Designing an antibody against a YopX domain protein

The target is a YopX protein domain-containing protein from Bacteroidota: MIPFKEIKIGDFIMANNDGDIRQGEVTDINGDEKQICVDTGQEFWYELNQLSAIPLTEEQLLKLKFTKEQHEDGSVKYKKDSFRILIHSKDEFSNFEIWYRDEKRHITQPIGVHNLQNHFHDMTKVYLNEAISN

The starting binder is an antibody Fv: VH: EVQLVQSGAEVKKPGSSVKVSCKASGGSFRDSSISWVRQAPGQGLEWMGGIIPIDGTTNYAQKFQGRVTITADESTSTAYMELSSLRSEDTAVYYCARGPPQSYGSYLDSWGQGTLVTVSS VL: NFMLTQPHSVSESPGKTVTISCTRSSGDIGDSFVYWYQQRPGSAPTTVIYRNYKRPSGVPDRFSGSIDSSSNSASLTISGLKTEDEADYYCQSLDRSIRNGVFGGGTKLTVL

Predicted starting complex, target first:
């Protein structure tokens, strides 16, 4: 279950409608009812227990237009403009680093795509979904 | 393709009321929100309020509270906006516009042709 | 409760680029999506940008939207200006606290 305060307009998350689980974009938030509007091809309001993270993987980073740089020591760097993600061993997304210019963060647990989107915006002031929309 | 067709132009006296209709076709009325937006001559767009037809939930801009009533008739796929206690400054083109099914006052993806309401003595 | 402030008018020559700003007075511009509408004289508005950046089908790719969190603003950029782009342009965003659709004051674009 995603904590309510982690969810922002424009985040990508999974929405479960009676076993039909689809990826969608957060389009609206109701703080009083703790409901989230998600567009999976159609907009609908969801309870928090119907929502889950899209696991961050190489596939998701490539969909987000990151470019991959493989290193001889087995590490992988994913780049988008000046934003960097360093994965210390291929496909190990449980302990890695992100940075933008002189700001660095160490991620010590698996995170969702929405968490990366929030870090990306907080660090760069650019929304990650902007970088892939146009 | 959703189309919104509004009722015709009206001339009203100060102190009276006007009721403008907005008929939707080419899509599900239940799967929409309907907003009302007005534009005084030479002025910008002003959001008045909206309705979610499936449950009848309405919301009005503070400026129009107490004077505007927005309703919907799902059986005819028609929304209505009634503005009471008309003044000369209420002279404007009134638009209906379609938005997302559960959120009014946001993205307005289809607009009616507009209804000119003239308030004069 | 917030306002969206736009310049009253902008002008530029055909083939050039213009940027129309939309500044939010309080709260974060990113709390809700920004929408852009074009209105020609005597016509209803039409959407040129939705959800900050996206173009509806039929809108040329010379129209683009952006968000600048540092200045708390959104922008509509029109490149390769054509005379048919001469119109009024409005930004809009939802005030989620009161559920009101807030419009900017509008910008008259002159292409000359």
């Amino acid at each position: 279950m995603i904590p309510f305060k982690e969810i922002k307009i424009g985040d990508f998350i999974m929405a479960n409608n009676d076993g039909d689980i689809r990826q969608g974009e957060v389009t609206d938030i109701n703080g009083d009812e703790k409901q989230i509007c998600v567009d999976t091809g159609q907009e609908f309001w969801y309870e928090l227990n119907q929502l889950s993270a899209i696991p961050l993987t190489e596939e998701q980073l490539l969909k987000l237009k990151f470019t991959k740089e493989q290193h001889e020591d087995g590490s992988v760097k994913y780049k988008k403009d000046s934003f960097r993600i360093l994965i210390h061993s291929k496909d190990e997304f449980s302990n890695f680093e992100i940075w933008y210019r002189d700001e660095k963060r160490h991620i010590t647990q698996p995170i969702g795509v929405h968490n990366l989107q929030n870090h990306f915006h907080d660090m760069t002031k650019v929304y990650l979904n902007e970088a892939i929309s146009n | 393709e959703v189309q919104l067709v509004q009722s015709g132009a009206e001339v009203k006296k100060p102190g009276s009321s006007v009721k403008v209709s907005c008929k939707a076709s080419g899509g599900s009325f239940r799967d929409s929100s309907i907003s009302w937006v007005r534009q005084a001559p030479g002025q910008g767009l002003e959001w008045m309020g909206g309705i979610i037809p499936i449950d009848g939930t309405t919301n009005y801009a503070q400026k129009f509270q107490g004077r505007v009533t927005i309703t919907a008739d799902e059986s005819t796929s028609t929304a209505y906006m009634e503005l009471s206690s008309l003044r000369s400054e209420d002279t404007a083109v009134y638009y209906c516009a379609r938005g997302p099914p559960q959120s009014y006052g946001s993205y307005l993806d289809s607009w009616g042709q507009g209804t000119l309401v003239t308030v004069s003595s | 409760n917030f306002m969206l402030t736009q310049p009253h008018s902008v002008s530029e020559s055909p083939g050039k680029t213009v940027t129309i700003s939309c500044t939010r007075s309080s709260g974060d511009i990113g709390d809700s999506f920004v929408y852009w509408y074009q209105q020609r004289p005597g016509s209803a508005p039409t959407t040129v940008i939705y959800r900050n950046y996206k173009r509806p089908s039929g809108v040329p790719d010379r129209f683009s939207g952006s968000i600048d969190s540092s200045s708390n603003s959104a922008s509509l950029t029109i490149s390769g200006l054509k005379t048919e782009d001469e119109a009024d342009y409005y930004c809009q965003s939802l005030d989620r606290s009161i559920r009101n659709g807030v419009f900017g004051g509008g910008t008259k674009l002159t292409v000359l």

The site spans strands bearing acidic Glu25, Asp28, Asp39 and Glu43 alongside Thr27 and Trp45, a loop at Ile9, and the stretch from His121 to Asn134. Target residues have no prefix, while H: and L: mark the antibody's heavy and light chains, each numbered sequentially. All structures and binding changes here are computational predictions, not experimental observations. Each mutant is built on and compared with the reference, the best design so far.

Mutant 1. Problem: What do H:Q102L and L:R99Y do together? H:Gln102 rests against and hydrogen-bonds to Trp45, while L:Arg99 forms a salt bridge with Asp28 and a hydrogen bond to the Ile29 backbone. Solution: The mutant is predicted to bind much worse and cannot be placed reliably on the target. Lost polar contacts may be responsible, though neither mutation can be singled out.

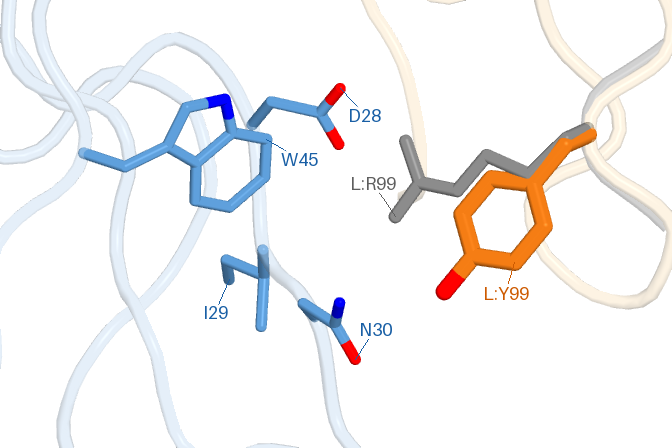
L:R99Y overlaid on the reference pose near Asp28 and Ile29, with the old side chain gray, the new one orange and target residues blue. Throughout, dashed lines are the polar contacts of just the one model drawn; the text goes by what most predictions agree on, which may be fewer bonds.

Mutant 2. Problem: L:Tyr53 lies against Asn129 and Glu130, and L:Lys54 pairs with Glu25. How do L:Y53E and L:K54L fare? Solution: The modelled interface deteriorates sharply, leaving no dependable pose. Together the mutations add a negative charge and remove a positive one, probably a poor match for this acidic surface.

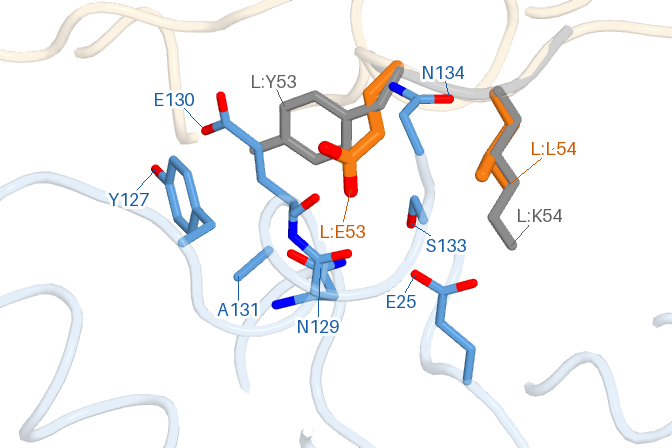
L:Y53E and L:K54L overlaid on the reference pose near Glu25, Asn129 and Glu130.

Mutant 3. Problem: What about L:L94F with L:R99S? L:Leu94 only grazes Asp28, the salt-bridge partner of L:Arg99. Solution: Predicted binding is much worse, and the placement is uncertain. Serine cannot keep the salt bridge and phenylalanine may crowd the loop, so either could contribute.

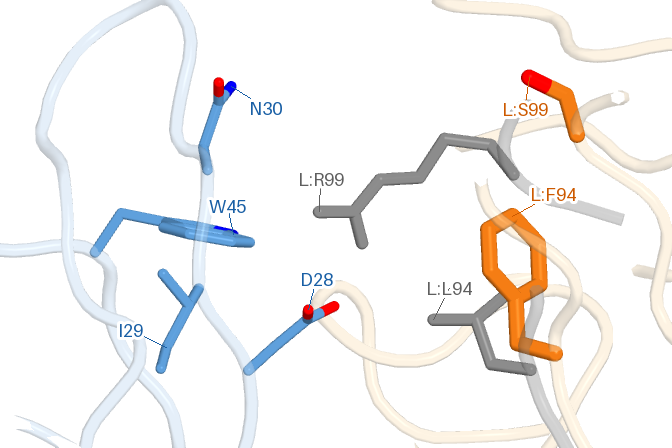
L:R99S and L:L94F overlaid on the reference pose near Asp28 and Ile29.

Mutant 4. Problem: L:Ser32, in CDR-L1, brushes Ile9. What follows from L:S32D? Solution: This mutant is predicted to bind far worse, with no clear docking position. A larger, charged side chain may fit badly beside hydrophobic Ile9.

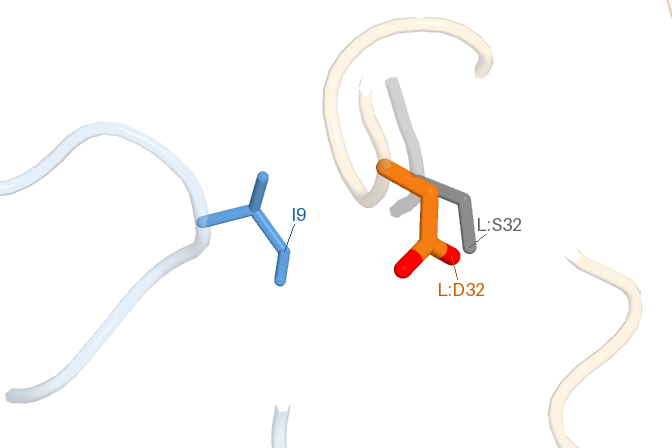
L:S32D overlaid on the reference pose beside Ile9.

Mutant 5. Problem: L:Phe33 nestles against Ile9, Gly10 and Thr27. What does adding a hydroxyl through L:F33Y do? Solution: The modelled interface deteriorates severely, and no trustworthy pose emerges. The ring's niche may lack the room or the hydrogen-bond partner that a hydroxyl needs.

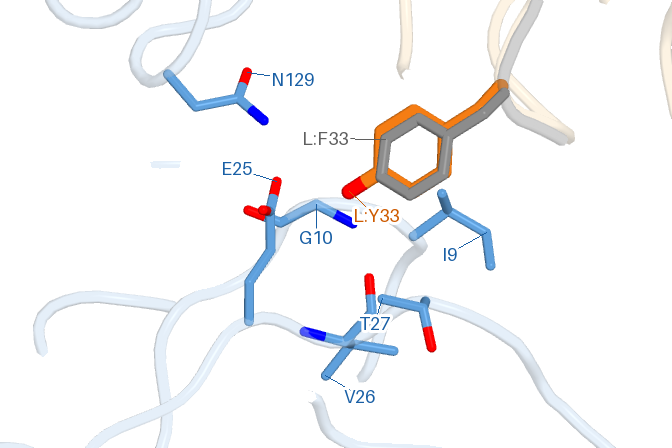
L:F33Y overlaid on the reference pose near Ile9, Gly10 and Thr27.

Mutant 6. Problem: How does L:D31G fare, where L:Asp31 makes only glancing contact with Ile9? Solution: It is predicted to bind much worse, without a settled orientation. The contacts do not explain this, although glycine might loosen CDR-L1.

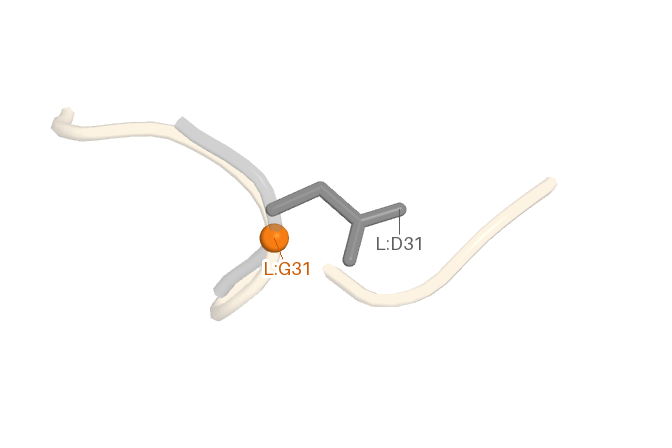
L:D31G overlaid on the reference pose, with no target residue close enough to draw.

Mutant 7. Problem: L:Arg96, in CDR-L3, hydrogen-bonds to the Ile29 backbone. What happens with L:R96N? Solution: Modelled binding is far worse, and the complex has no reliable arrangement. Asparagine may be too short for that bond, and it gives up a positive charge near Asp28.

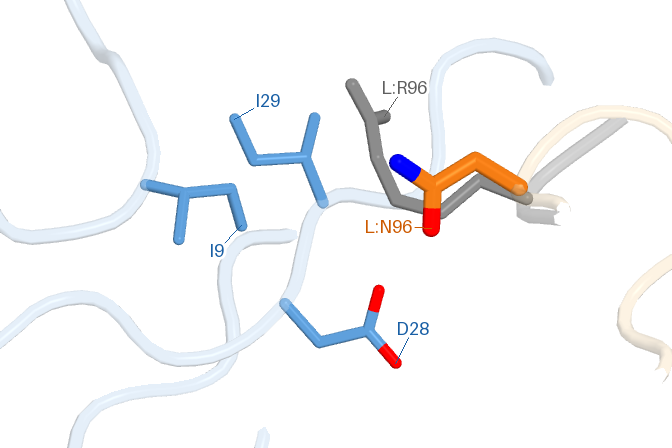
L:R96N overlaid on the reference pose near Asp28 and Ile29.

Mutant 8. Problem: What does L:K54R do where L:Lys54, in CDR-L2, forms a salt bridge with Glu25? Solution: The modelled interface improves, and this mutant becomes the reference. Arginine keeps the bridge, while L:Phe33 gains contact with Glu25 and L:Ser69 with Lys125. Its longer reach and broader charged group may let the light chain settle more favorably.

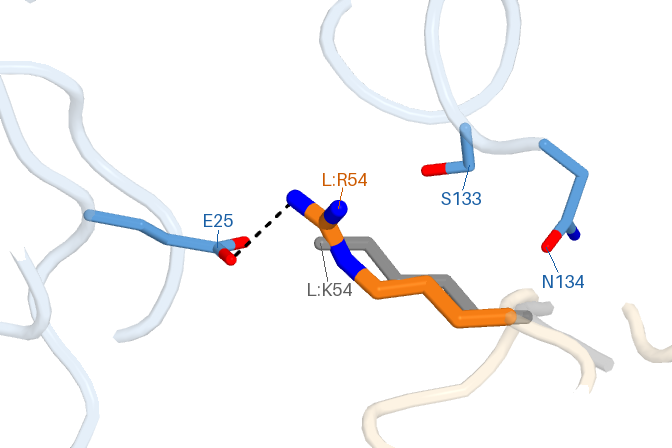
L:K54R with Glu25, Ser133 and Asn134.

Mutant 9. Problem: H:Asp55, in CDR-H2, has no consistent contact with the target. What is the effect of H:D55Y? Solution: Predicted binding is essentially unchanged, so the reference stays. Tyrosine finds no lasting partner either, which probably explains the indifference.

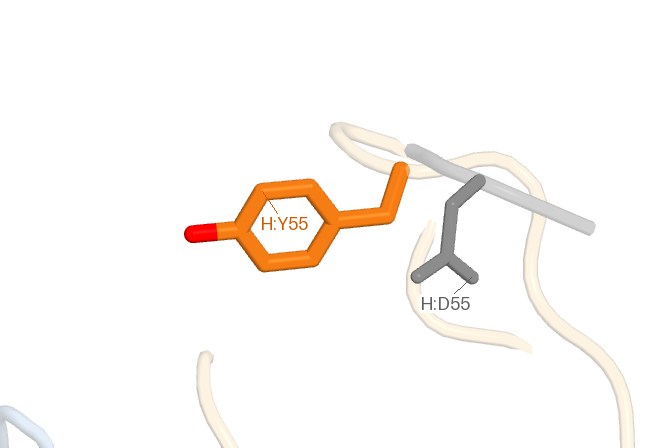
H:D55Y, with no target residue close enough to draw.

Mutant 10. Problem: L:Tyr53 now lies against Asn129, Glu130 and Ser133. How does L:Y53L compare? Solution: The modelled interface deteriorates greatly. Leucine merely skims Asn129, suggesting that the broad tyrosine ring covers a surface that smaller side chains cannot.

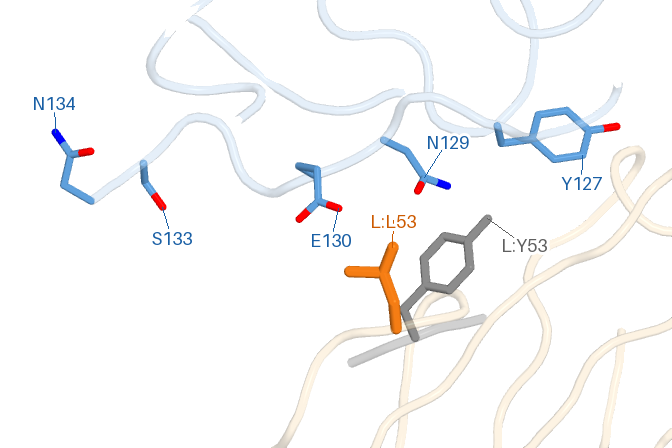
L:Y53L with Asn129, Glu130 and Ser133.

Mutant 11. Problem: What does L:R55T do, given that L:Arg55 only just reaches Asn134? Solution: The mutant is predicted to bind about as well, and the reference is kept. Threonine touches Asn134 just as lightly, so arginine seems dispensable here in this design.

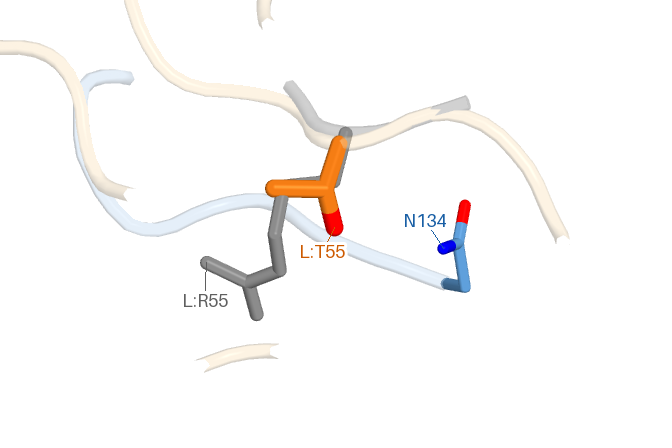
L:R55T beside Asn134.

Mutant 12. Problem: L:Ser32 and L:Arg55 lightly touch Ile9 and Asn134, respectively. What comes of combining L:S32R and L:R55K? Solution: The pair is predicted to bind much worse, with no credible pose. Since L:Arg55 tolerates threonine, the bulk added by L:S32R is the likelier cause, though it is not tested alone.

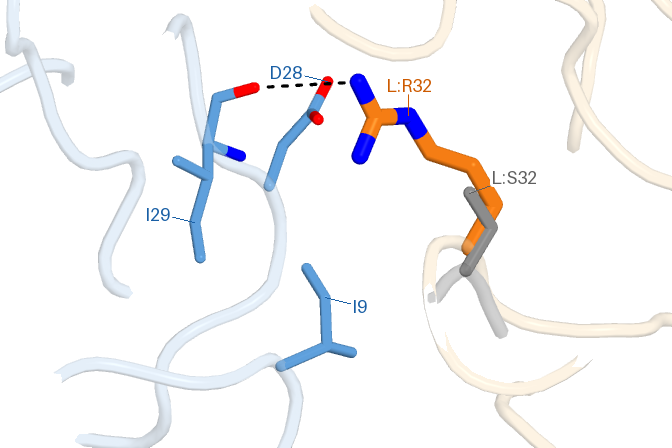
L:S32R with Ile9, Asp28 and Ile29.

Mutant 13. Problem: How does H:D55P fare, replacing the same H:Asp55 that lacks a steady target partner? Solution: It is predicted to bind better and becomes the reference. Proline makes no steady contact either, and L:Ser69 loses its contact with Lys125, so the contacts do not explain the gain. Proline may stiffen CDR-H2 in a useful shape.

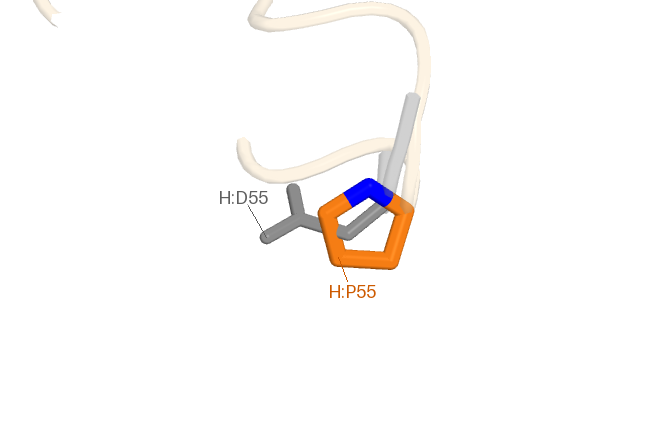
H:D55P, with no target residue near enough to show.

Mutant 14. Problem: What do H:Q102G and H:Y104P do to CDR-H3? H:Gln102 leans on Trp45 and shares a backbone hydrogen bond with it, while H:Tyr104 has no regular target contact. Solution: The modelled interface improves, and both mutations join the reference. H:Gly102 hardly touches Trp45 and H:Pro104 has no steady partner, but H:Pro101 now meets Glu43 and makes a backbone hydrogen bond to Trp45. L:Arg51 also gains contact with Thr27. The loop probably changes shape, through either mutation or both.

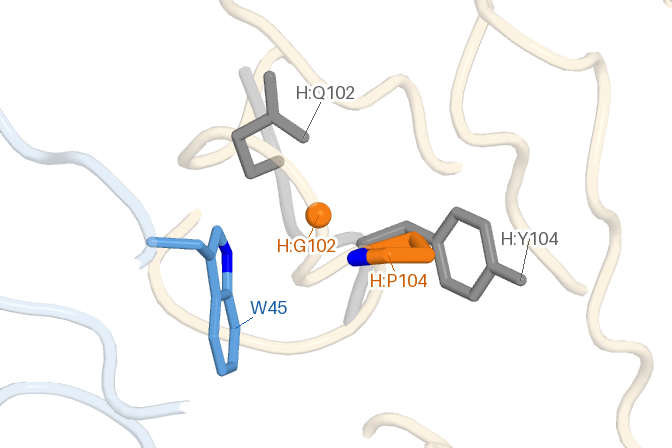
H:Q102G and H:Y104P with Trp45.

Mutant 15. Problem: L:Arg99 still holds Asp28 and the Ile29 backbone. What does L:R99Y do alone? Solution: The mutant is predicted to bind worse and is set aside. Tyrosine trades both interactions for a hydrogen bond to Asn30. H:Pro100 gains contact with Glu43 and H:Ser103 a backbone hydrogen bond to Asp28, but L:Phe33 loses Glu25 and L:Arg51 loses Thr27. The gains apparently cannot offset the lost salt bridge and packing.

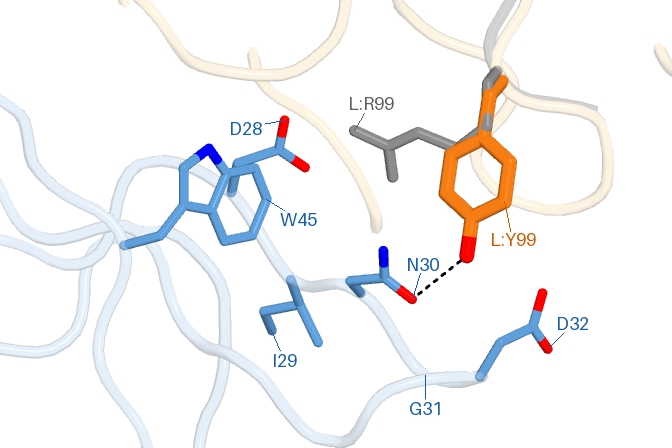
L:R99Y with Asp28, Ile29 and Asn30.

Mutant 16. Problem: In the reference, H:Pro100 grazes Glu43 and L:Ser32 grazes Ile9. What happens with H:P100Y and L:S32I? Solution: The modelled interface deteriorates drastically, leaving the pose unresolved. Both mutations add bulk and one removes a backbone restraint, so crowding or a distorted loop could be responsible.

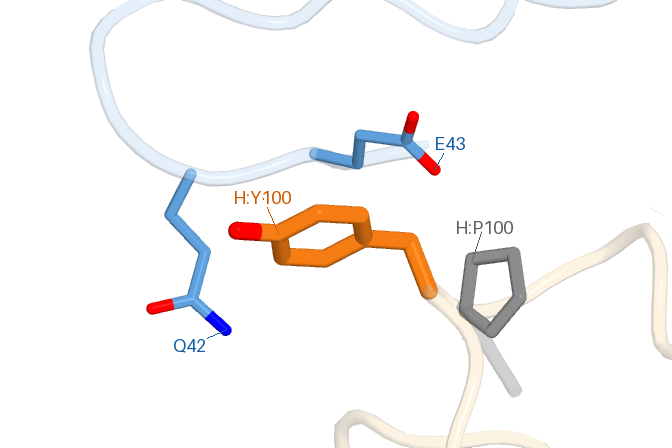
H:P100Y with Gln42 and Glu43.

The best design is mutant 14, which carries L:K54R, H:D55P, H:Q102G and H:Y104P. It is predicted to bind far better than the starting antibody, with a confidently modelled interface.

Its sequence is: VH: EVQLVQSGAEVKKPGSSVKVSCKASGGSFRDSSISWVRQAPGQGLEWMGGIIPIPGTTNYAQKFQGRVTITADESTSTAYMELSSLRSEDTAVYYCARGPPGSPGSYLDSWGQGTLVTVSS VL: NFMLTQPHSVSESPGKTVTISCTRSSGDIGDSFVYWYQQRPGSAPTTVIYRNYRRPSGVPDRFSGSIDSSSNSASLTISGLKTEDEADYYCQSLDRSIRNGVFGGGTKLTVL

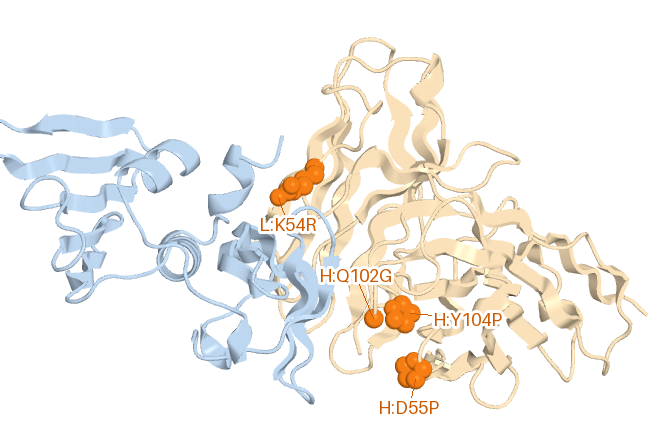
The final complex, with the target pale blue, the binder pale orange and side chains that differ from the start as orange spheres.

What does this target want from a binder? The predictions favor arginines facing its acidic strands: L:Arg51 pairs with Glu25, Asp39 and Glu43, L:Arg54 with Glu25, and L:Arg99 with Asp28. They also favor particular aromatic rings, with L:Phe33 over Ile9, Gly10, Glu25 and Thr27, and L:Tyr53 against Glu130 and Ser133. L:Tyr53 and L:Arg55 add backbone hydrogen bonds to Asn134, while framework residues L:Ile67 and L:Ser69 meet Tyr127 and His121.

In the heavy chain, the predictions seem to reward loop shape. The retained glycine and prolines make little contact themselves, while H:Pro101 engages Glu43 and Trp45, and H:Ser103 hydrogen-bonds to Asp28.

The modelled results argue against removing the salt bridges, adding negative charge at the interface, enlarging L:Ser32, putting a hydroxyl on L:Phe33 or giving up the ring of L:Tyr53. They also favor keeping L:Asp31 and L:Arg96, even though neither is among the final design's main contacts.